Mutations in a minibinder against an HTH gntR-type domain-containing protein

The target was an HTH gntR-type domain-containing protein from Kosmotoga.

Target sequence: MIIISSTNPDPFYKQIKDQIKREIISGRLKPNTRLPSVRALAKELNVSVITTKRAYADLEKEGLITTHQGQGTYVAEVNTELLKEQKLKELQQEIIKLMEIARELSIDPEEVIQIVKKWGGKK

Starting binder: SLEDVLMMVLSIYERYGNVNIVYAKIPEYPEEYQDIARSVVELMKETGDLERIGEFIEDILEADAQ

Co-folded model of the target and the binder:
Amino acid sequence: MIIISSTNPDPFYKQIKDQIKREIISGRLKPNTRLPSVRALAKELNVSVITTKRAYADLEKEGLITTHQGQGTYVAEVNTELLKEQKLKELQQEIIKLMEIARELSIDPEEVIQIVKKWGGKK
Amino acid sequence: SLEDVLMMVLSIYERYGNVNIVYAKIPEYPEEYQDIARSVVELMKETGDLERIGEFIEDILEADAQ
């Protein structure tokens, strides 16, 4: 489910957070789904407990998960359509920045489209 | 923030398992956090135990939140 990548420059806690967030926003992790404990996840991923604890704390601050003392951690009731809409707006801003770089380098927008086609399907 | 710096320090150690790499990165952090980061690296030199290192970082962050 979660894959920590040594080639991804992000800290491991951010990689864990981002992957769980994607699963929630996509709807693959449904509201009220129980998540592993921070200790169980740390053991599975071979990272320190503080790493998984930070990832869960960040998700909880964003309202994506909820911890019930004595019962565990669960996916929160979230409006996935609103979260998807917010992410699309962020994507639009990144595209605008990308096109500014292209203009500075005199790269034709069609060339940018070809770069996206070539690299945009690679994982 | 102090938490962001220490979590990055820990992540570099988790990734590479080499204190010299972690130590080399310390000058890239804000000056006010460098001494604390060095103390975490000193613990890393003494032990490779991720749980002990994580507990030390947690203690630092709890004290900082006071």

All structures and effects on binding described here were computed, and none was measured in a laboratory.

(1) With Ser11Asp + Glu31Pro + Asp59Ala, the binder was predicted to bind worse than the parent sequence, meaning the best design so far. Ser11, in the binder's first helix, had rested on target Pro11 and hydrogen-bonded to the backbone of target Phe12. The other two positions had no lasting target contact. The mutant could not be placed reliably, and the new charge or a helix-disturbing proline might have been responsible.

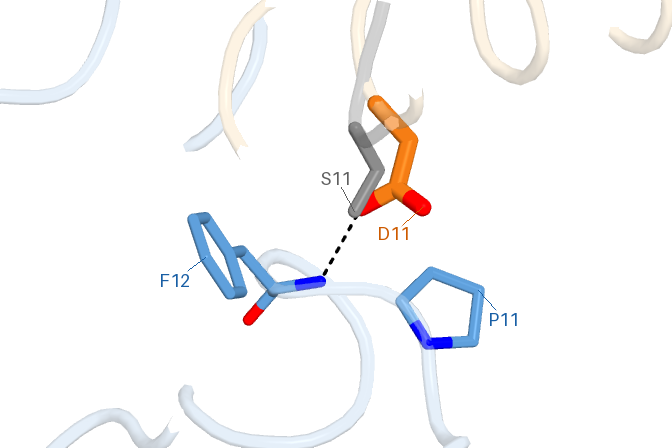
Ser11Asp beside target Pro11 and Phe12, with the old side chain gray, the new one orange and target residues blue. Dashes in these pictures mark polar contacts in a single prediction; a bond that most other predictions lack is treated as absent in the text.

(2) After Met7His + Lys25Arg + Glu28Asn + Gly54Asp, the modelled hold on the target was looser than the parent's. Met7 had lain against target Tyr13, Ile50 and Arg54, while Gly54 grazed Ile50 and the other two sites made no regular contact. No dependable complex emerged, perhaps because polar side chains suited the surroundings of target Ile50 poorly.

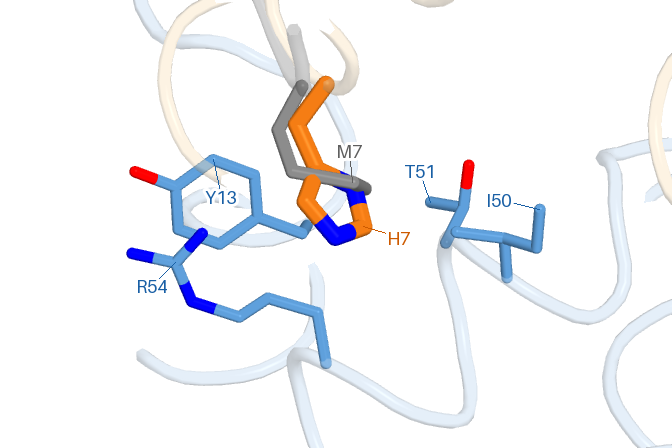
Met7His with target Tyr13, Ile50 and Arg54.

(3) The Met7Phe + Ser11Asp + Leu43Phe mutant was assessed next, and its predicted binding was on par with the parent's. Phe7 and Asp11 kept their predecessors' contacts, and position 43 stayed out of the interface. Binder Arg15 gained packing against target Ser6, while binder Met8 lost target Pro11. The parent sequence was retained.

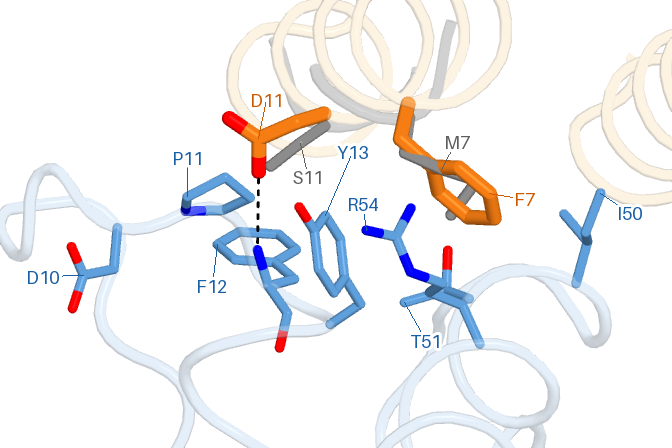
Met7Phe and Ser11Asp with target Pro11, Phe12, Tyr13, Ile50 and Arg54.

(4) As for Met7Phe + Arg15Met + Ala37Val + Leu61Met, the binder ended up with better predicted binding. Phe7 covered target Tyr13, Ile50 and Arg54. Arg15 had hydrogen-bonded to the backbone of target Ser6, Asn8 and Asp10; Met15 gave up those bonds, kept contact with Phe12 and leaned on Ser6. Val37 made no steady contact, and Met61 only brushed target Ile50. Binder Ser11 gained packing on Phe12, while Asp4 lost its salt bridge to target Arg54 and Ile57 lost target Ile50. Nonpolar packing may have outweighed the lost polar bonds, although no mutation was isolated. All four were carried forward.

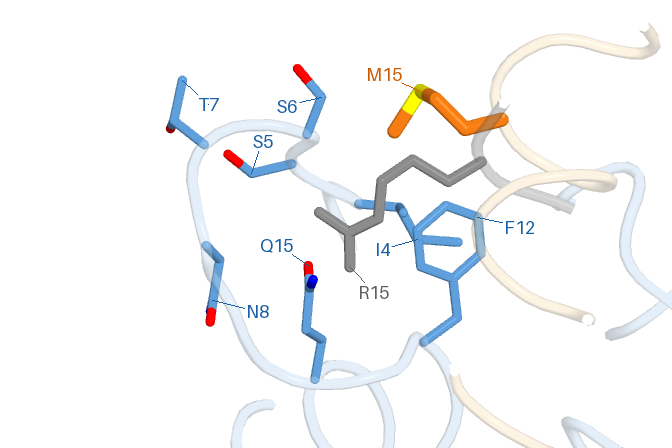
Arg15Met with target Ser6, Asn8 and Phe12.

(5) After Phe7Met + Met8Phe + Lys45Asp, the binder was expected to hold the target far more loosely than the parent did, and its position was uncertain. The mutant removed the ring lying on target Tyr13, Ile50 and Arg54 and enlarged the residue touching target Pro11. Either could have spoiled the fit; Lys45 had made no steady contact.

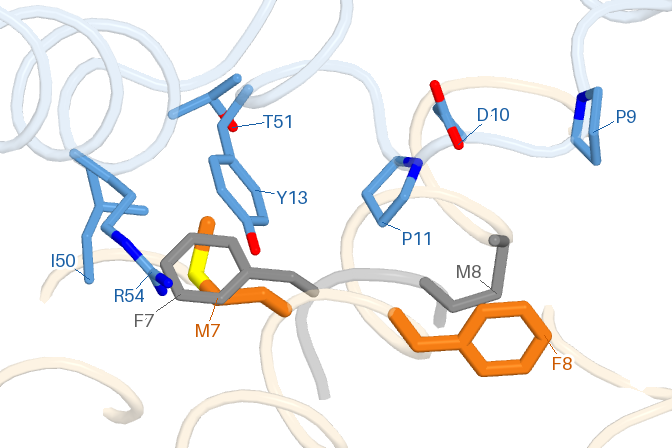
Phe7Met and Met8Phe with target Pro11, Tyr13, Ile50 and Arg54.

(6) Ser11Asp was examined alone, and its computed binding was weaker than the parent's. Serine had packed against target Phe12 and bonded to its backbone, whereas the aspartate mutant found no reliable placement. Since mutant 3 had accommodated aspartate, the cost apparently depended on the surrounding sequence.

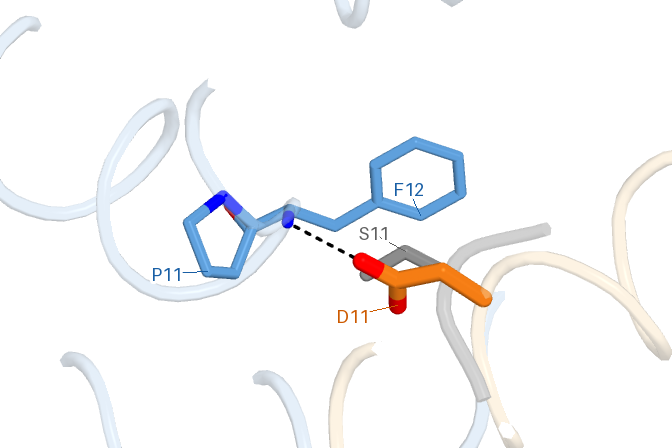
Ser11Asp with target Pro11 and Phe12.

(7) With Phe7Met + Met8Asp + Ser11Asp + Met15Arg, predicted binding was worse. These mutations altered the first helix's contacts with target Tyr13, Pro11, Phe12 and Ser6 together, and no trustworthy complex resulted. Ser11Asp had already been unfavorable in this parent, but the others' share was unknown.

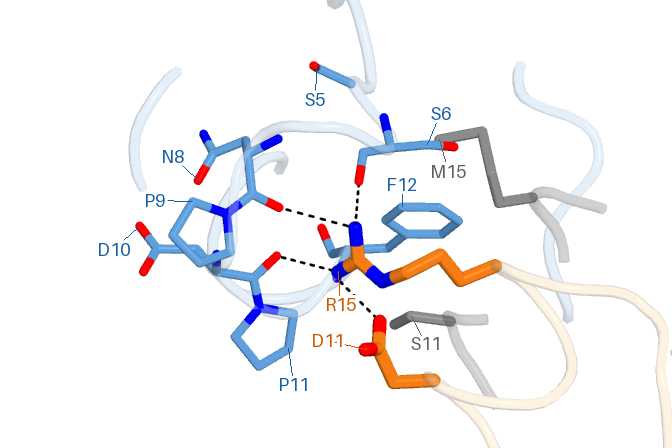
Met15Arg and Ser11Asp with target Ser6, Asn8, Asp10, Pro11 and Phe12.

(8) After Glu3Lys + Phe7Tyr + Met15Arg, the modelled grip was far looser than the parent's, with no settled binding position. Glu3 had formed a salt bridge with target Arg54, which lysine would be expected to repel. The mutant also added a hydroxyl to the ring near target Ile50 and restored a charge beside target Phe12.

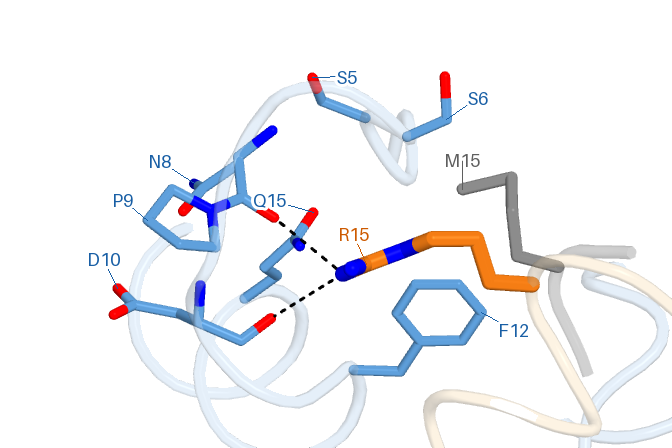
Met15Arg with target Ser6, Asn8, Asp10 and Phe12.

(9) For the Ser11Asp + Tyr13Phe + Glu14Thr mutant, predicted binding was stronger than the parent's. Asp11 kept the packing and backbone bond to target Phe12, and binder position 13 remained outside the interface. Thr14 still touched target Phe12 and Val47 but lacked glutamate's hydrogen bonds to Ser48 and Thr51, and binder Met8 lost target Pro11. Because Ser11Asp alone had fared worse, one or both companions evidently mattered. Possibly, removing the negative charge one helical turn away made aspartate easier to accommodate. All three entered the parent sequence.

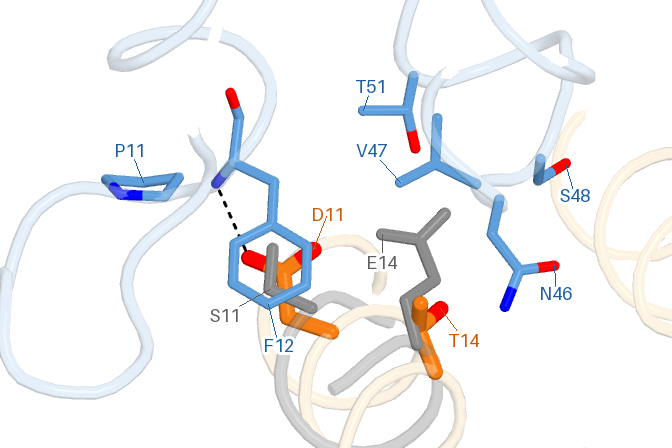
Glu14Thr and Ser11Asp with target Phe12, Val47, Ser48 and Thr51.

(10) As for Met15Phe + Leu50Gly + Glu51Lys + Glu58Ile, the binder was predicted to bind far worse and could not be placed with confidence. In its fourth helix, Leu50 had covered target Val47 and Ser48, Glu51 had bonded to the backbone of Val49, and Glu58 had touched Ile50 and paired with Lys53. Changing all three, while adding a ring beside target Phe12, probably removed too much support.

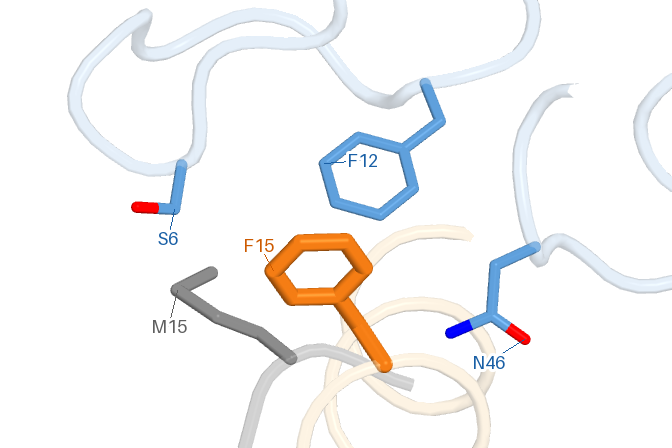
Met15Phe with target Ser6, Phe12 and Asn46.

(11) After Leu50Phe, the binder was computed to hold on far more loosely than the parent. The ring retained target Ser48 but lost Val47. Binder Glu51 also stopped packing against target Val49, although Ile57 regained target Ile50. This single mutation suggested that the site required leucine's size and shape as well as its nonpolar character.

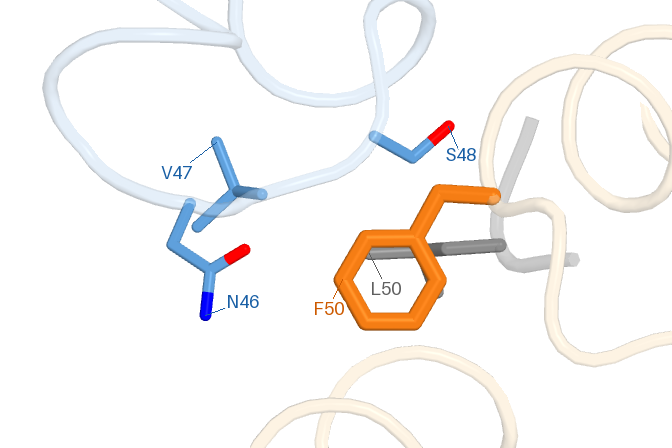
Leu50Phe with target Asn46, Val47 and Ser48.

(12) Met8Asp was assessed by itself, and its predicted binding was stronger than the parent's. Neither side chain touched the target consistently, so contacts did not explain the gain. An exposed position may simply have suited a charged residue in this sequence. Asp8 was carried forward.

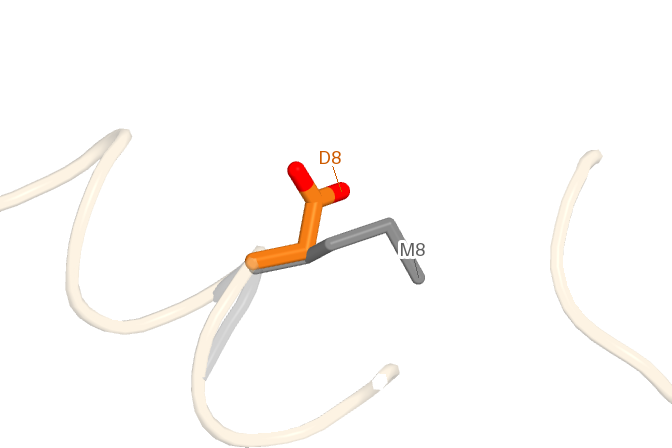
Met8Asp, with no target residue close enough to be drawn.

(13) With Phe7Met + Asp11Ser + Met15Phe, predicted binding ended up far worse, and the complex was ill-defined. The mutant withdrew the ring from target Tyr13, Ile50 and Arg54 and changed two residues flanking target Phe12. Their separate effects could not be distinguished.

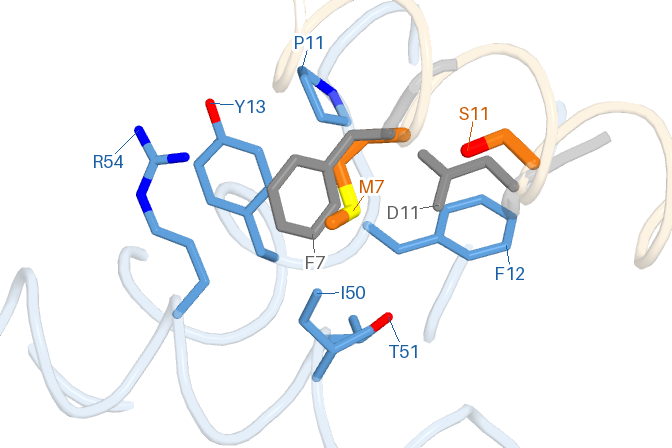
Phe7Met and Asp11Ser, laid onto the parent's pose, with target Phe12, Tyr13, Ile50 and Arg54.

(14) After Glu3Val + Asp4Asn + Asp11Glu, the expected hold was far looser than the parent's, and no clear placement emerged. Valine could not form Glu3's salt bridge with target Arg54, and the longer glutamate may have overreached the backbone of target Phe12. Asp4 had made no lasting contact in this parent.

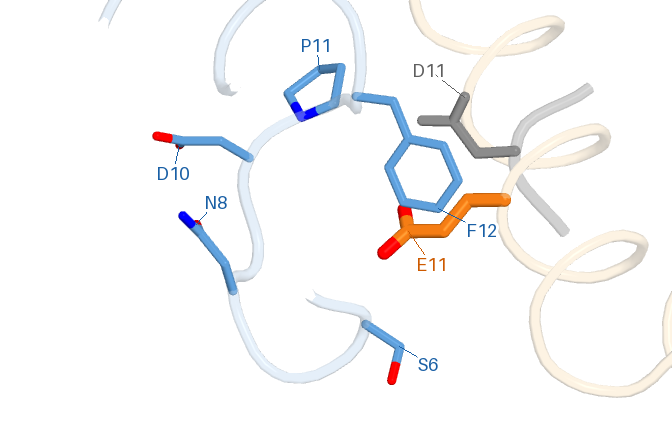
Asp11Glu, laid onto the parent's pose, with target Asp10, Pro11 and Phe12.

(15) The Leu50Ser + Glu51Val + Gly54Val mutant was examined, and its modelled binding was far weaker than the parent's, without a reliable complex. Serine offered little to replace leucine's cover of target Val47 and Ser48. Glu51 and Gly54 had only skimmed the target, but valine at 54 may have crowded target Ser48 and Ile50.

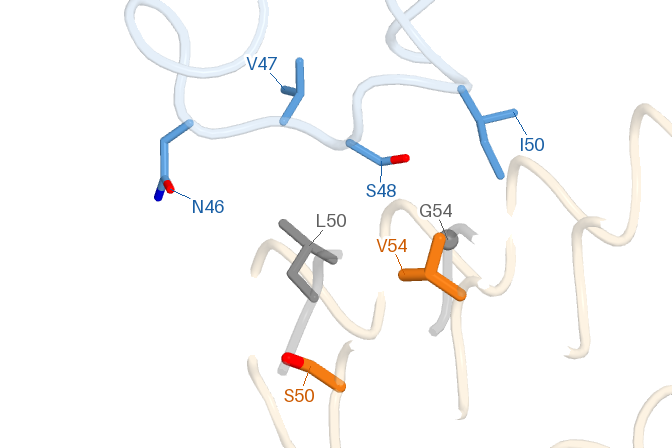
Leu50Ser and Gly54Val with target Val47, Ser48 and Ile50.

(16) As for Asp4Glu + Leu10Ile + Asp11Leu, the binder was predicted to bind far worse, with no well-defined position. Leucine's side chain could not hydrogen-bond to the backbone of target Phe12, and isoleucine reshaped a contact with target Ser48. Both were likelier causes than the change at noncontacting position 4.

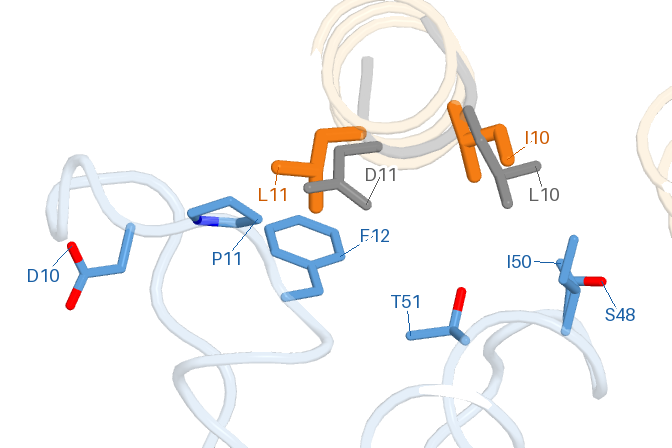
Asp11Leu and Leu10Ile, laid onto the parent's pose, with target Pro11, Phe12 and Ser48.

(17) After Glu3Gln + Asp11Val + Leu50Asn, the computed grip was far looser than the parent's, and the placement was doubtful. The mutant lost the charge facing target Arg54 and the hydrogen-bond acceptor facing Phe12, and it set a polar amide against Val47. Each plausibly contributed.

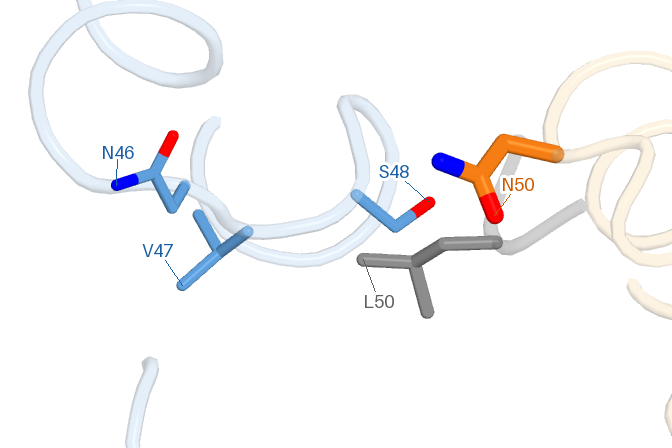
Leu50Asn, laid onto the parent's pose, with target Asn46, Val47 and Ser48.

(18) For the Phe7Leu + Thr14Asp + Glu58Ala mutant, predicted binding was far weaker than the parent's, and no convincing complex formed. Leucine offered less surface to target Tyr13 and Ile50, aspartate brought charge beside Phe12 and Val47, and alanine could not pair with Lys53. The loss may have been shared among them.

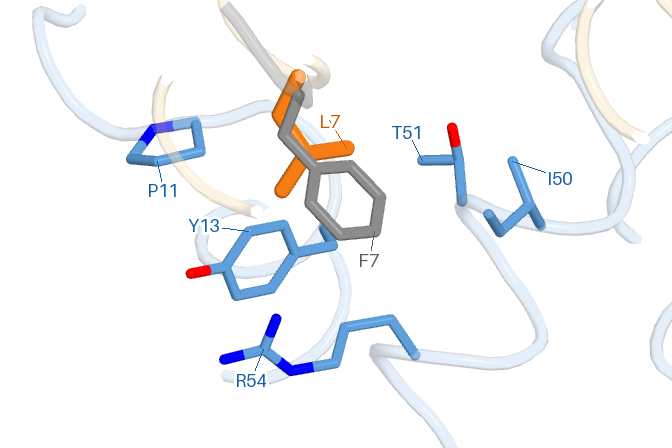
Phe7Leu, laid onto the parent's pose, with target Tyr13, Ile50 and Arg54.

(19) With Phe7Met + Asp11Ser + Thr14Glu + Met61Leu, all returns to starting residues, predicted binding ended up far worse. Met7 kept the ring's partners. Ser11 kept the backbone bond to target Phe12 but packed on Pro11 instead, and Glu14 recovered its bonds to target Ser48 and Thr51. Binder Asp4 and Ile57 regained target Arg54 and Ile50, respectively, while Leu61 lost target Ile50 and Leu10 lost target Ser48. The added polar bonds apparently did not compensate for the altered packing.

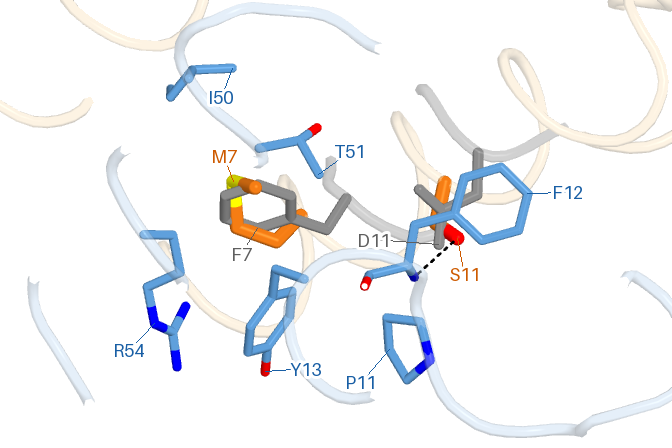
Phe7Met and Asp11Ser with target Pro11, Phe12, Tyr13, Ile50 and Arg54.

The best design was mutant 12, which carried Met7Phe + Met8Asp + Ser11Asp + Tyr13Phe + Glu14Thr + Arg15Met + Ala37Val + Leu61Met. It was predicted to bind far better than the starting binder, with a confidently modelled interface.

Final binder: SLEDVLFDVLDIFTMYGNVNIVYAKIPEYPEEYQDIVRSVVELMKETGDLERIGEFIEDIMEADAQ

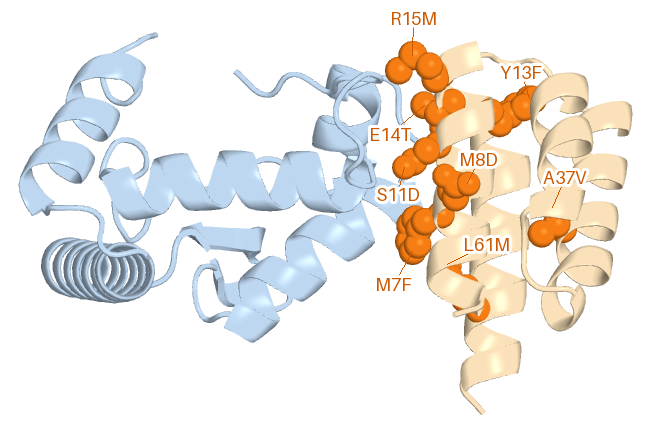
The final complex, with the target pale blue, the binder pale orange and side chains that differ from the start as orange spheres.

The predictions favored a largely nonpolar interface carried by the binder's first and fourth helices. In the first, Phe7 covered target Tyr13, Ile50 and Arg54, Leu10 met Ser48, and compact Thr14 and flexible Met15 lay against Phe12. In the fourth, Leu50 fitted target Val47 and Ser48, and Met61 touched Ile50. The favored polar partners were Glu3 for target Arg54, Glu58 for target Lys53, and a short hydrogen-bond acceptor at position 11 for the Phe12 backbone. Aspartate there brought a gain only when introduced with Phe13 and Thr14. Outside the interface, aspartate was preferred to methionine at position 8 once that contact had lapsed.

The predictions argued against replacing Phe7 or Leu50, removing the acidic charges at 3 and 58, or placing a longer or nonpolar residue at 11. Among these, only Leu50Phe was tested alone, so the other warnings rested on combined mutations. Additional hydrogen bonds did not by themselves signal stronger predicted binding.